Side chains at the interface of a minibinder and ribosomal protein uL22

The target is large ribosomal subunit protein uL22 from Acetivibrio thermocellus: MLTKREKKELGIGKDQGKAILRYARISPRKVRIVLDLIKGKDIDEAYAILRYTPKAASSILFKLLKSAEANATNNNGLNRDNLYVAEAYADQGPTLKRILPRARGSADRIRKRTSHITLVVKERS

The starting design is a helical minibinder of 79 residues: GEEEDEDNREVISFILEMLQNVFNLVEAAGKPYTEPRRDLREALVRRLKEAREKYTSPELKKLIEEALAYIARQEKRLQ

Predicted structure:
Amino acid sequence: MLTKREKKELGIGKDQGKAILRYARISPRKVRIVLDLIKGKDIDEAYAILRYTPKAASSILFKLLKSAEANATNNNGLNRDNLYVAEAYADQGPTLKRILPRARGSADRIRKRTSHITLVVKERS
Amino acid sequence: GEEEDEDNREVISFILEMLQNVFNLVEAAGKPYTEPRRDLREALVRRLKEAREKYTSPELKKLIEEALAYIARQEKRLQ
């Protein structure tokens, strides 16, 4: 069984850049459309796809991809030129319910779905 | 139900916004048109066609049919 030191020296558990954002204010169904498009892409290609994405989703995913990239390069020493999106998924978070501001004394509500989003980048072999 | 239909409408609108962004880029490139993101357009169109088969609401089906007709006109215009 490899020790923590041996795992670090072999790069086990550090052959990636991972970033997680919980409670993102975007629905899982919307964000999964974009996540499915970037999964498997080189990170520069993934950034390019995000440029076509509506601003609410693209702002969230761009920052999250930057965090995953930074974890891969700055923290784990991976080569940026060889990174691709190895994992990209969203789990359903809680649904936020809000009372409409003008709806005093009524049951009008707005639903805001949330997502827990994970991106993992790795070097291509 | 109406909750599911509202969610479905929001997804359709999201896909259409992405497709509009693709067409805007192609048009900005000018003639001869290049489409560096054909794969993206085709994947998004496929999702609309799948939604047309899945959704039962006549209003949503009509919205999808109108969206697909718009897309076909854009594809022809940019050839």

The site has a largely nonpolar centre formed by target Ile33, Val34, Leu37, Tyr52, Thr53, Pro54 and Ala57. The target also presents basic Arg29, Lys30, Arg111 and Arg113, and acidic Asp36 and Glu45. The binder meets this surface mainly with its first two helices.

All structures and effects on binding here are computational predictions, not measurements. Each candidate makes substitutions in the binder and is compared with the running best, initially the starting design, which changes only where stated.

Candidate 1 is Asn21Met, in helix 1, where the asparagine lies against target Tyr52 and hydrogen-bonds to its backbone. Interaction with the target is predicted to be disfavoured. Methionine touches target Tyr52 and Thr53, but this packing probably cannot repay the lost hydrogen bond.

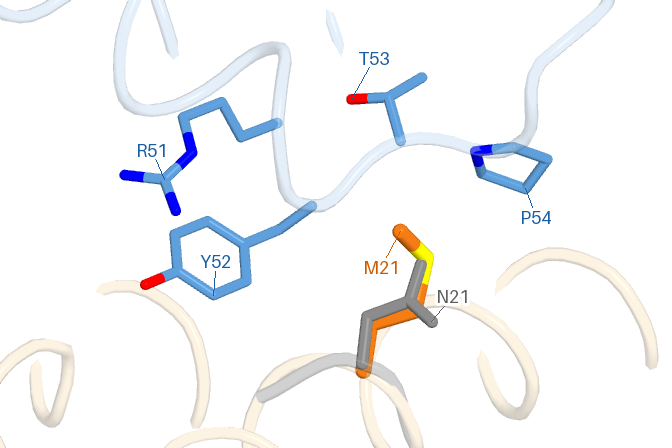
Asn21Met, with the old side chain in gray, the new one in orange, and target Arg51, Tyr52, Thr53 and Pro54 in blue. In every panel, a dashed line is a polar contact in that particular model; a bond that most other predictions lack is treated as absent in the text.

Candidate 2, Glu3Trp/Asn21Ile/Tyr55Gln, replaces residues that make, respectively, a salt bridge to target Arg111 and hydrogen bonds to target Tyr52 and Arg29. Predicted affinity declines sharply. Tryptophan rests on target Arg109 and Arg111, isoleucine on target Tyr52 and Thr53, and glutamine finds no lasting partner. The lost polar links are a likely cause, though their effects cannot be separated.

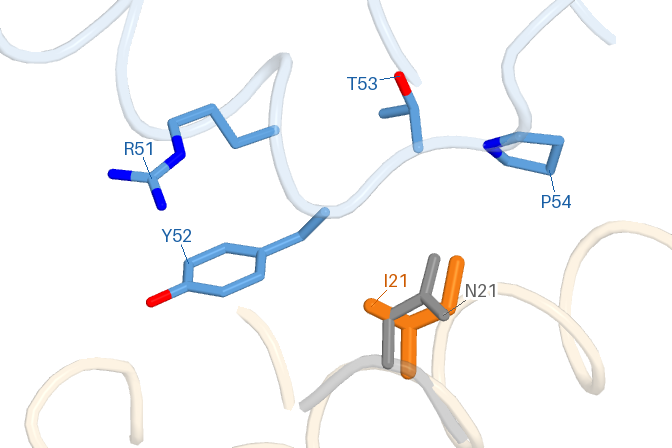
Asn21Ile beside target Arg51, Tyr52, Thr53 and Pro54.

Candidate 3, Met18Gln, changes a helix 1 residue nestled against target Val34, Thr53 and Pro54. Compared with the running best, it is predicted to reduce affinity greatly. The binder can no longer be placed reliably, which suggests that this nonpolar patch tolerates a polar amide poorly.

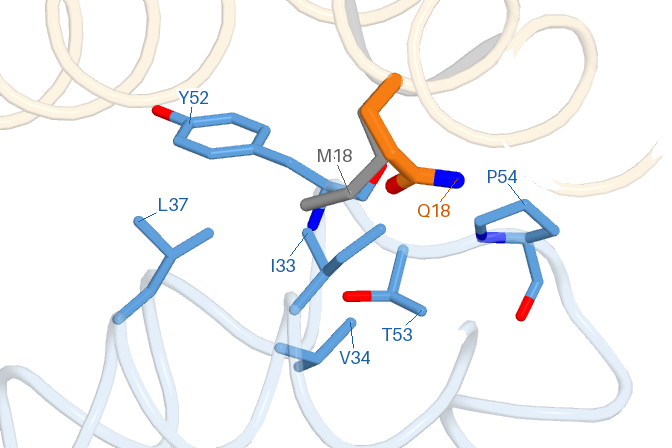
Met18Gln among target Val34, Leu37, Tyr52, Thr53 and Pro54.

Candidate 4 builds Glu17Ile into helix 1, where the glutamate leans on target Pro54. It is modelled as the weaker binder. Isoleucine touches the same proline, so the contacts offer no clear explanation.

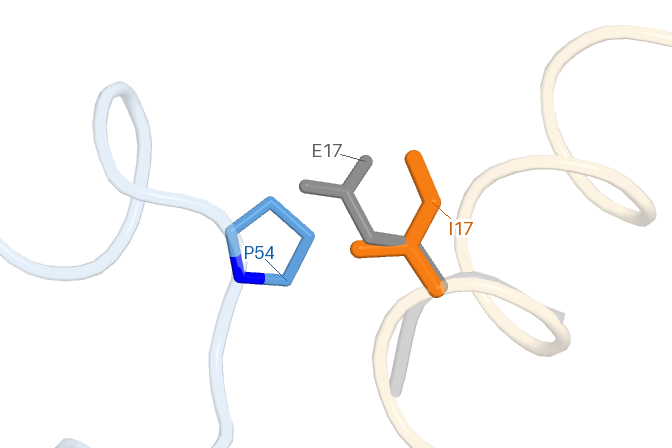
Glu17Ile next to target Pro54.

Candidate 5 is Phe14Ser/Met18Glu. The phenylalanine, also in helix 1, covers target Lys30, Ile33, Val34, Pro54 and Ala57, adjoining the methionine's patch. The variant shows a large loss of computed affinity and has no dependable placement. Replacing both hydrophobic residues with polar ones probably dismantles the core of the interface.

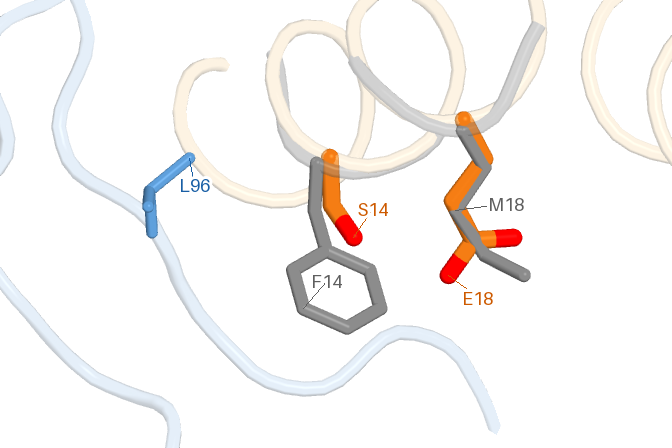
Phe14Ser/Met18Glu with target Leu96, the earlier binder overlaid on the candidate's pose.

Candidate 6 is Val22Met/Arg37Asn. Both the helix 1 valine and the helix 2 arginine touch target Tyr52, and the arginine also pairs with target Glu45. Against the running best, the variant ranks about equally for predicted binding. Methionine stays on the tyrosine and asparagine hydrogen-bonds to it, perhaps offsetting the lost salt bridge.

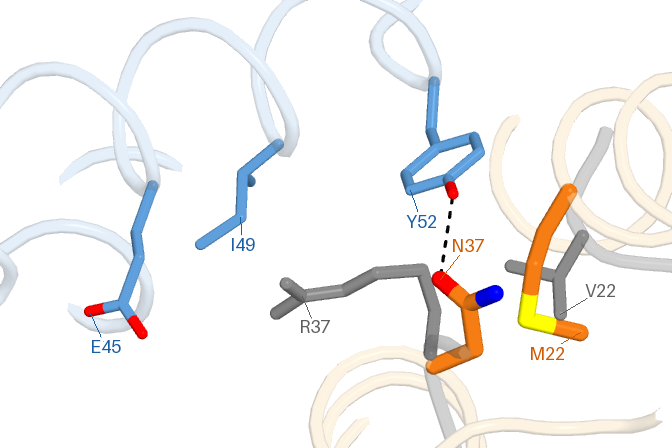
Val22Met/Arg37Asn near target Glu45, Ile49 and Tyr52.

Candidate 7, Met18Phe/Leu25Ala, replaces the methionine on target Val34, Thr53 and Pro54 and a helix 1 leucine on target Tyr52. Interaction is predicted to be favoured, and this becomes the running best. Phenylalanine reaches target Leu37, Tyr52, Thr53 and Pro54, while alanine still touches the tyrosine. The rigid ring may fill the nonpolar centre better, although neither substitution is tested alone.

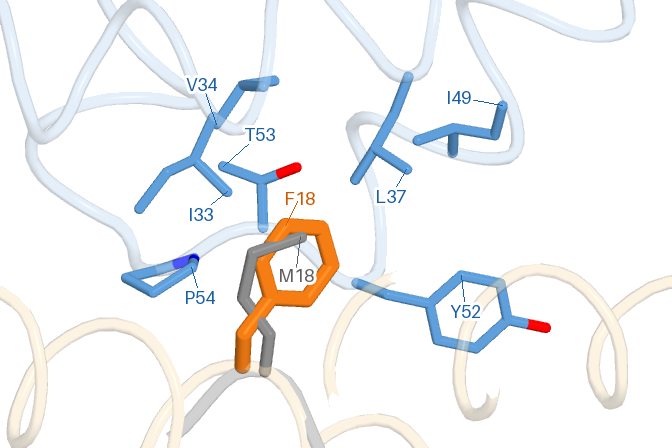
Met18Phe among target Val34, Leu37, Tyr52, Thr53 and Pro54.

Candidate 8 is Glu3Asp/Val11Phe/Arg47His. In helix 1, the glutamate pairs with target Arg111 and the valine touches target Arg29; the helix 2 arginine lies on target Ile33 and pairs with target Asp36. Computed affinity declines. Aspartate bridges to target Arg109 and Arg111, phenylalanine adds target Ile33, and histidine keeps only that isoleucine, which binder Phe14 leaves. Crowding there, or the missing link to target Asp36, could be responsible.

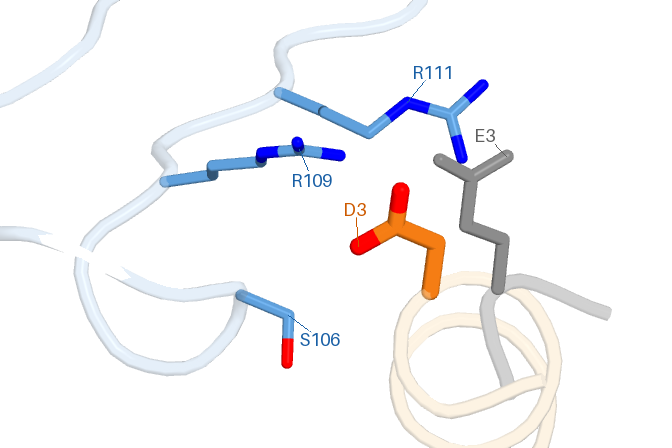
Glu3Asp near target Ser106, Arg109 and Arg111.

Candidate 9, Pro36Phe, alters a helix 2 residue with no persistent target contact. It is predicted to enhance affinity slightly and is carried forward. The ring settles on target Tyr52 as binder Leu40 loses that contact, an exchange that may explain the small margin.

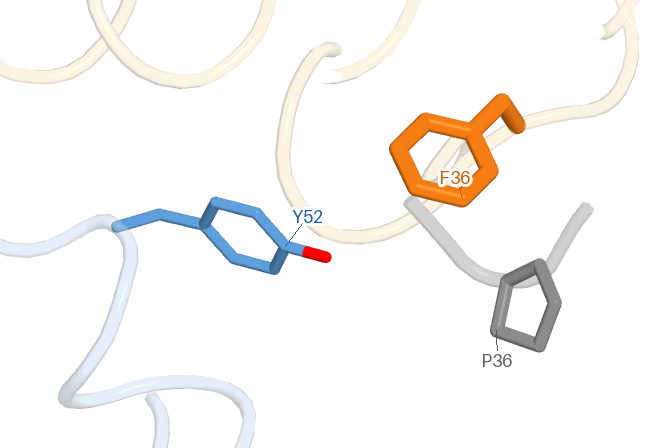
Pro36Phe with target Tyr52, the earlier binder overlaid on the candidate's pose.

Candidate 10 builds Phe18Tyr/Asn21Leu into the running best, changing the ring between target Leu37 and Pro54 and the amide bonded to the backbone of target Tyr52. It is modelled as a far weaker binder, and its position on the target is uncertain. Burying a hydroxyl, losing the hydrogen bond, or both may be to blame.

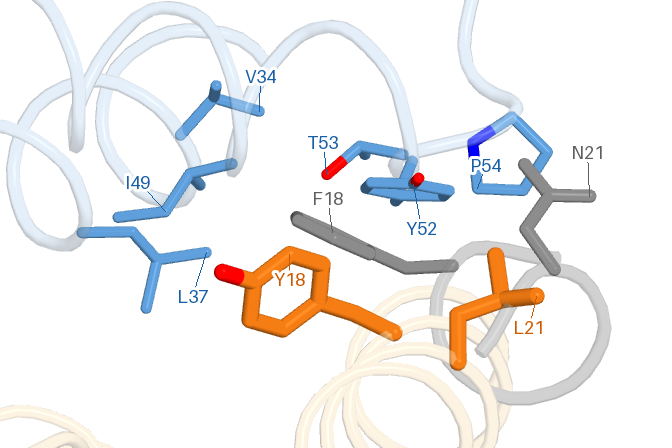
Phe18Tyr/Asn21Leu among target Leu37, Tyr52, Thr53 and Pro54.

Candidate 11 makes Val11Phe alone, where the valine rests on target Arg29. It shows a loss of predicted affinity. The ring again reaches target Ile33, while binder Arg47 leaves that residue and binder Arg37 loses target Glu45 and Tyr52. In both candidates that carry it, the bulkier side chain seems to displace other contacts.

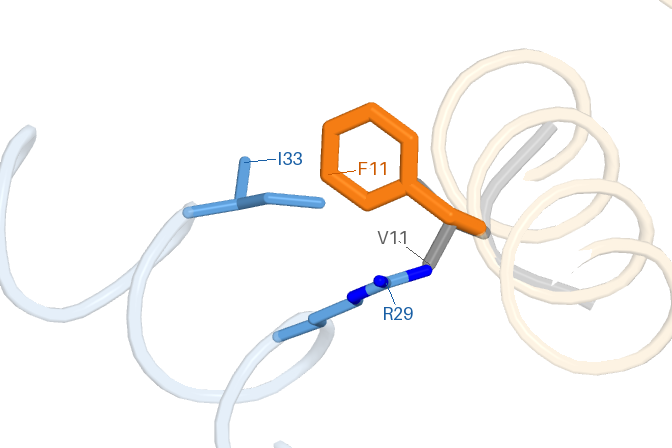
Val11Phe beside target Arg29 and Ile33.

Candidate 12 is Glu3Asp/Glu17Asp/Ala43Ile. The glutamates meet target Arg111 and Pro54, respectively, and the helix 2 alanine grazes target Leu37. The variant ranks about level for computed binding and is not kept. Both aspartates retain those partners, the first also pairing with target Lys97, and isoleucine packs against the leucine. Shorter acids appear tolerable, at least in this combination.

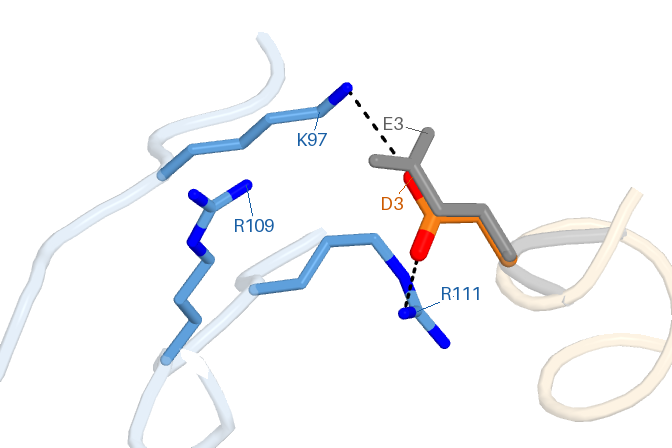
Glu3Asp near target Lys97, Arg109 and Arg111.

Candidate 13, Leu44Trp, changes a helix 2 residue that only brushes target Ile33 and Leu37. Interaction is expected to be strongly disfavoured. Tryptophan engages them no better, and binder Arg37 loses its target contacts, though binder Phe36 gains some. The large ring may disturb the binder's own helix packing, but the contacts hardly explain so large an effect.

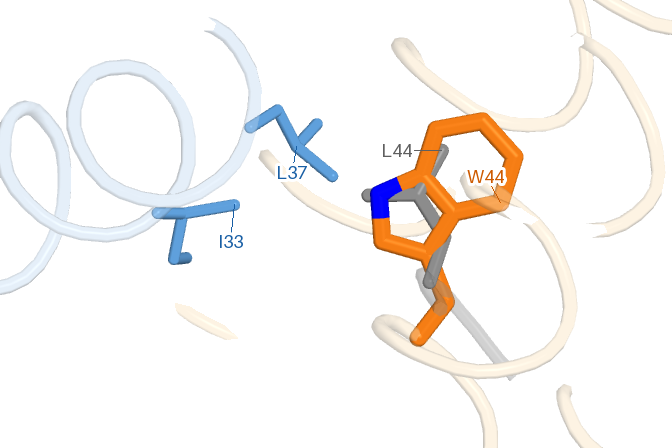
Leu44Trp near target Ile33 and Leu37.

Candidate 14, Glu65Gln, lies in helix 3, away from the target. Predicted affinity holds roughly steady, and the running best stays. Glutamine is also out of reach, so the charge here probably matters little.

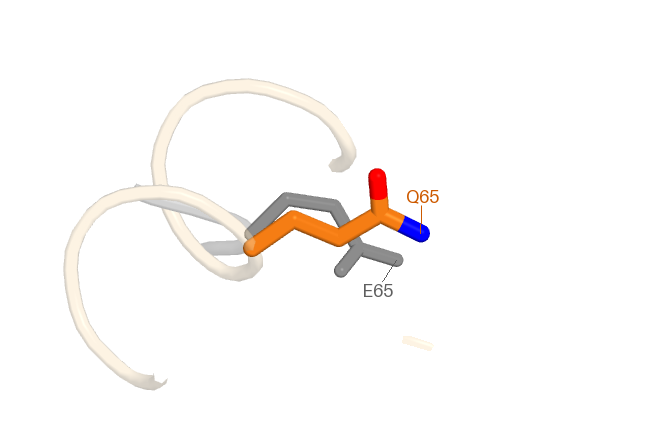
Glu65Gln, with no target residue close enough to show.

Candidate 15 is Arg37Glu/Ala43Ser/Arg47Tyr, all in helix 2. The first arginine meets target Glu45 and Tyr52, the alanine skims target Leu37, and the second arginine meets target Ile33 and Asp36. The combination is predicted to enhance affinity and becomes the running best. Glutamate hydrogen-bonds to target Tyr52 and lies against it, serine remains marginal, and the new tyrosine rests on target Ile33. Binder Phe36 now also spreads over target Glu45, Ala48 and Ile49. This closer fit may outweigh the loss of the arginines' salt bridges, but no single substitution can take the credit.

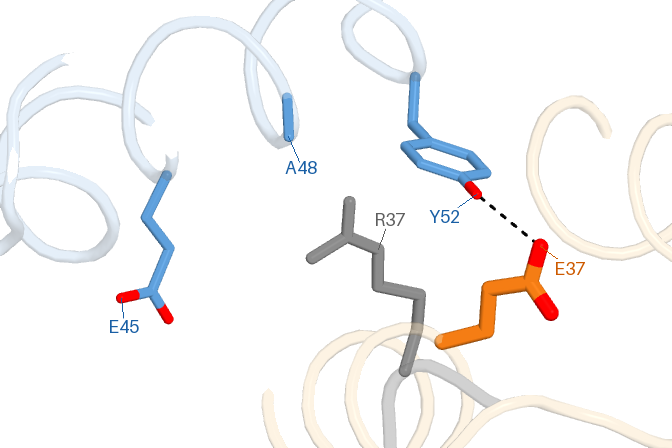
Arg37Glu beside target Glu45, Ala48 and Tyr52.

Candidate 16 builds in Glu3Thr/Asn21Trp, at the salt bridge to target Arg111 and the backbone hydrogen bond to target Tyr52. It is computed to be the weaker binder. Threonine touches the arginine without pairing charges, and tryptophan scarcely reaches the tyrosine. Binder Tyr55 also loses its hydrogen bond to target Arg29, and the new contacts that form around that arginine apparently fail to compensate.

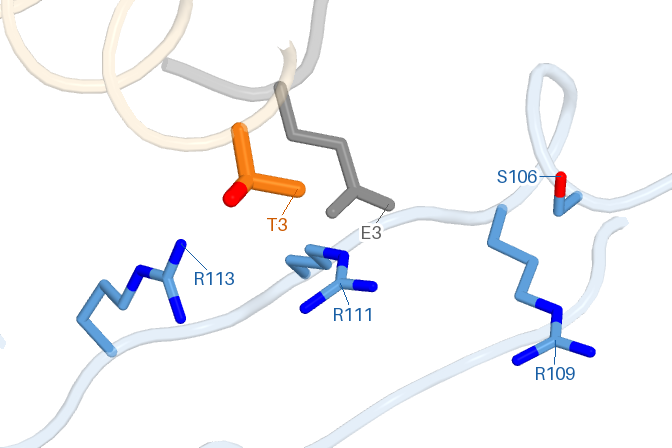
Glu3Thr near target Ser106, Arg109, Arg111 and Arg113.

Candidate 17, Glu10Asp, shortens a helix 1 acid paired with target Lys30. It shows essentially no change in predicted affinity and is not kept. Aspartate preserves the salt bridge and lies against the lysine, suggesting that either length serves.

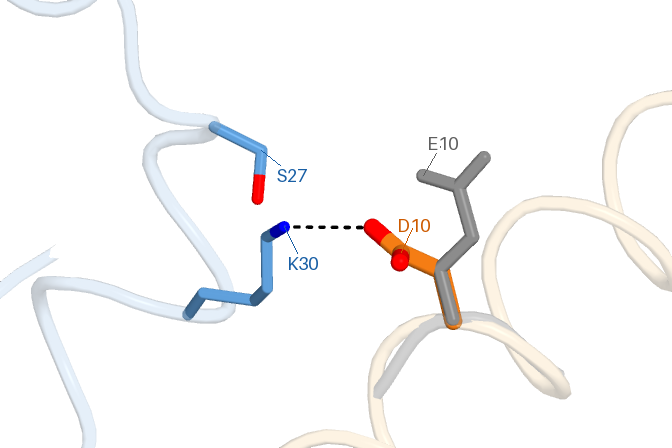
Glu10Asp beside target Ser27 and Lys30.

Candidate 18, Phe18Ala, replaces the ring lying on target Leu37, Tyr52, Thr53 and Pro54. Against the running best, it ranks lower for predicted binding. Alanine only grazes target Tyr52 and Pro54, and binder Phe14 slips off target Ile33. A methyl group is probably too small to fill this space.

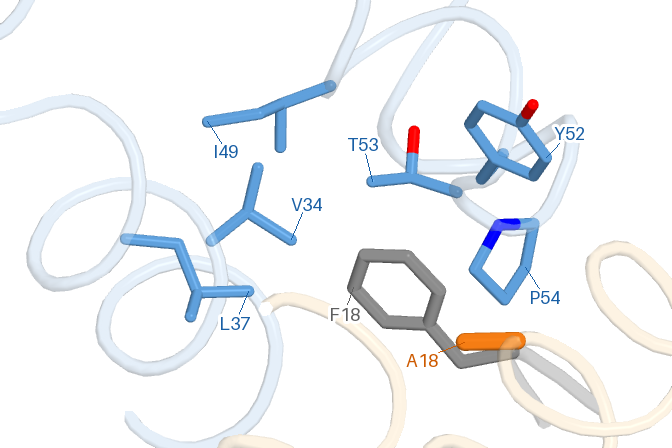
Phe18Ala among target Leu37, Tyr52, Thr53 and Pro54.

The best design overall is candidate 15, which carries Met18Phe/Leu25Ala/Pro36Phe/Arg37Glu/Ala43Ser/Arg47Tyr. It is predicted to bind far better than the start, and its interface is modelled with confidence.

Its sequence is: GEEEDEDNREVISFILEFLQNVFNAVEAAGKPYTEFERDLRESLVRYLKEAREKYTSPELKKLIEEALAYIARQEKRLQ

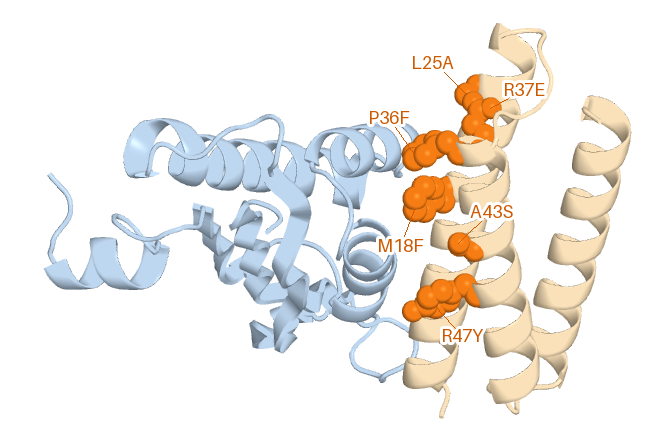
The final complex, with the target in pale blue, the binder in pale orange and side chains that differ from the start as orange spheres.

For this target, the predictions favour a hydrophobic core on helix 1, with binder Phe14 and Phe18 covering the surface between target Ile33 and Pro54. Binder position 18 does best with a large nonpolar side chain: alanine falls short, and every candidate with a polar group there fares far worse. Nearby, they favour binder Asn21, probably for its hydrogen bond to the backbone of target Tyr52. On helix 2, binder Phe36 offers that tyrosine an aromatic partner for a slight predicted gain, and binder Glu37, favoured together with Ser43 and Tyr47, offers it a hydrogen bond.

Toward the edge, the favoured design keeps acids at binder positions 3, 7 and 10, facing target Arg111, Arg113 and Lys30, along with binder Glu17 and the hydrogen bond from binder Tyr55 to target Arg29. The predictions argue against bulky rings at binder positions 11 and 44, isoleucine at 17, and hydrophobic replacements at 21. Added bulk seems to pay only where the surface has room for it.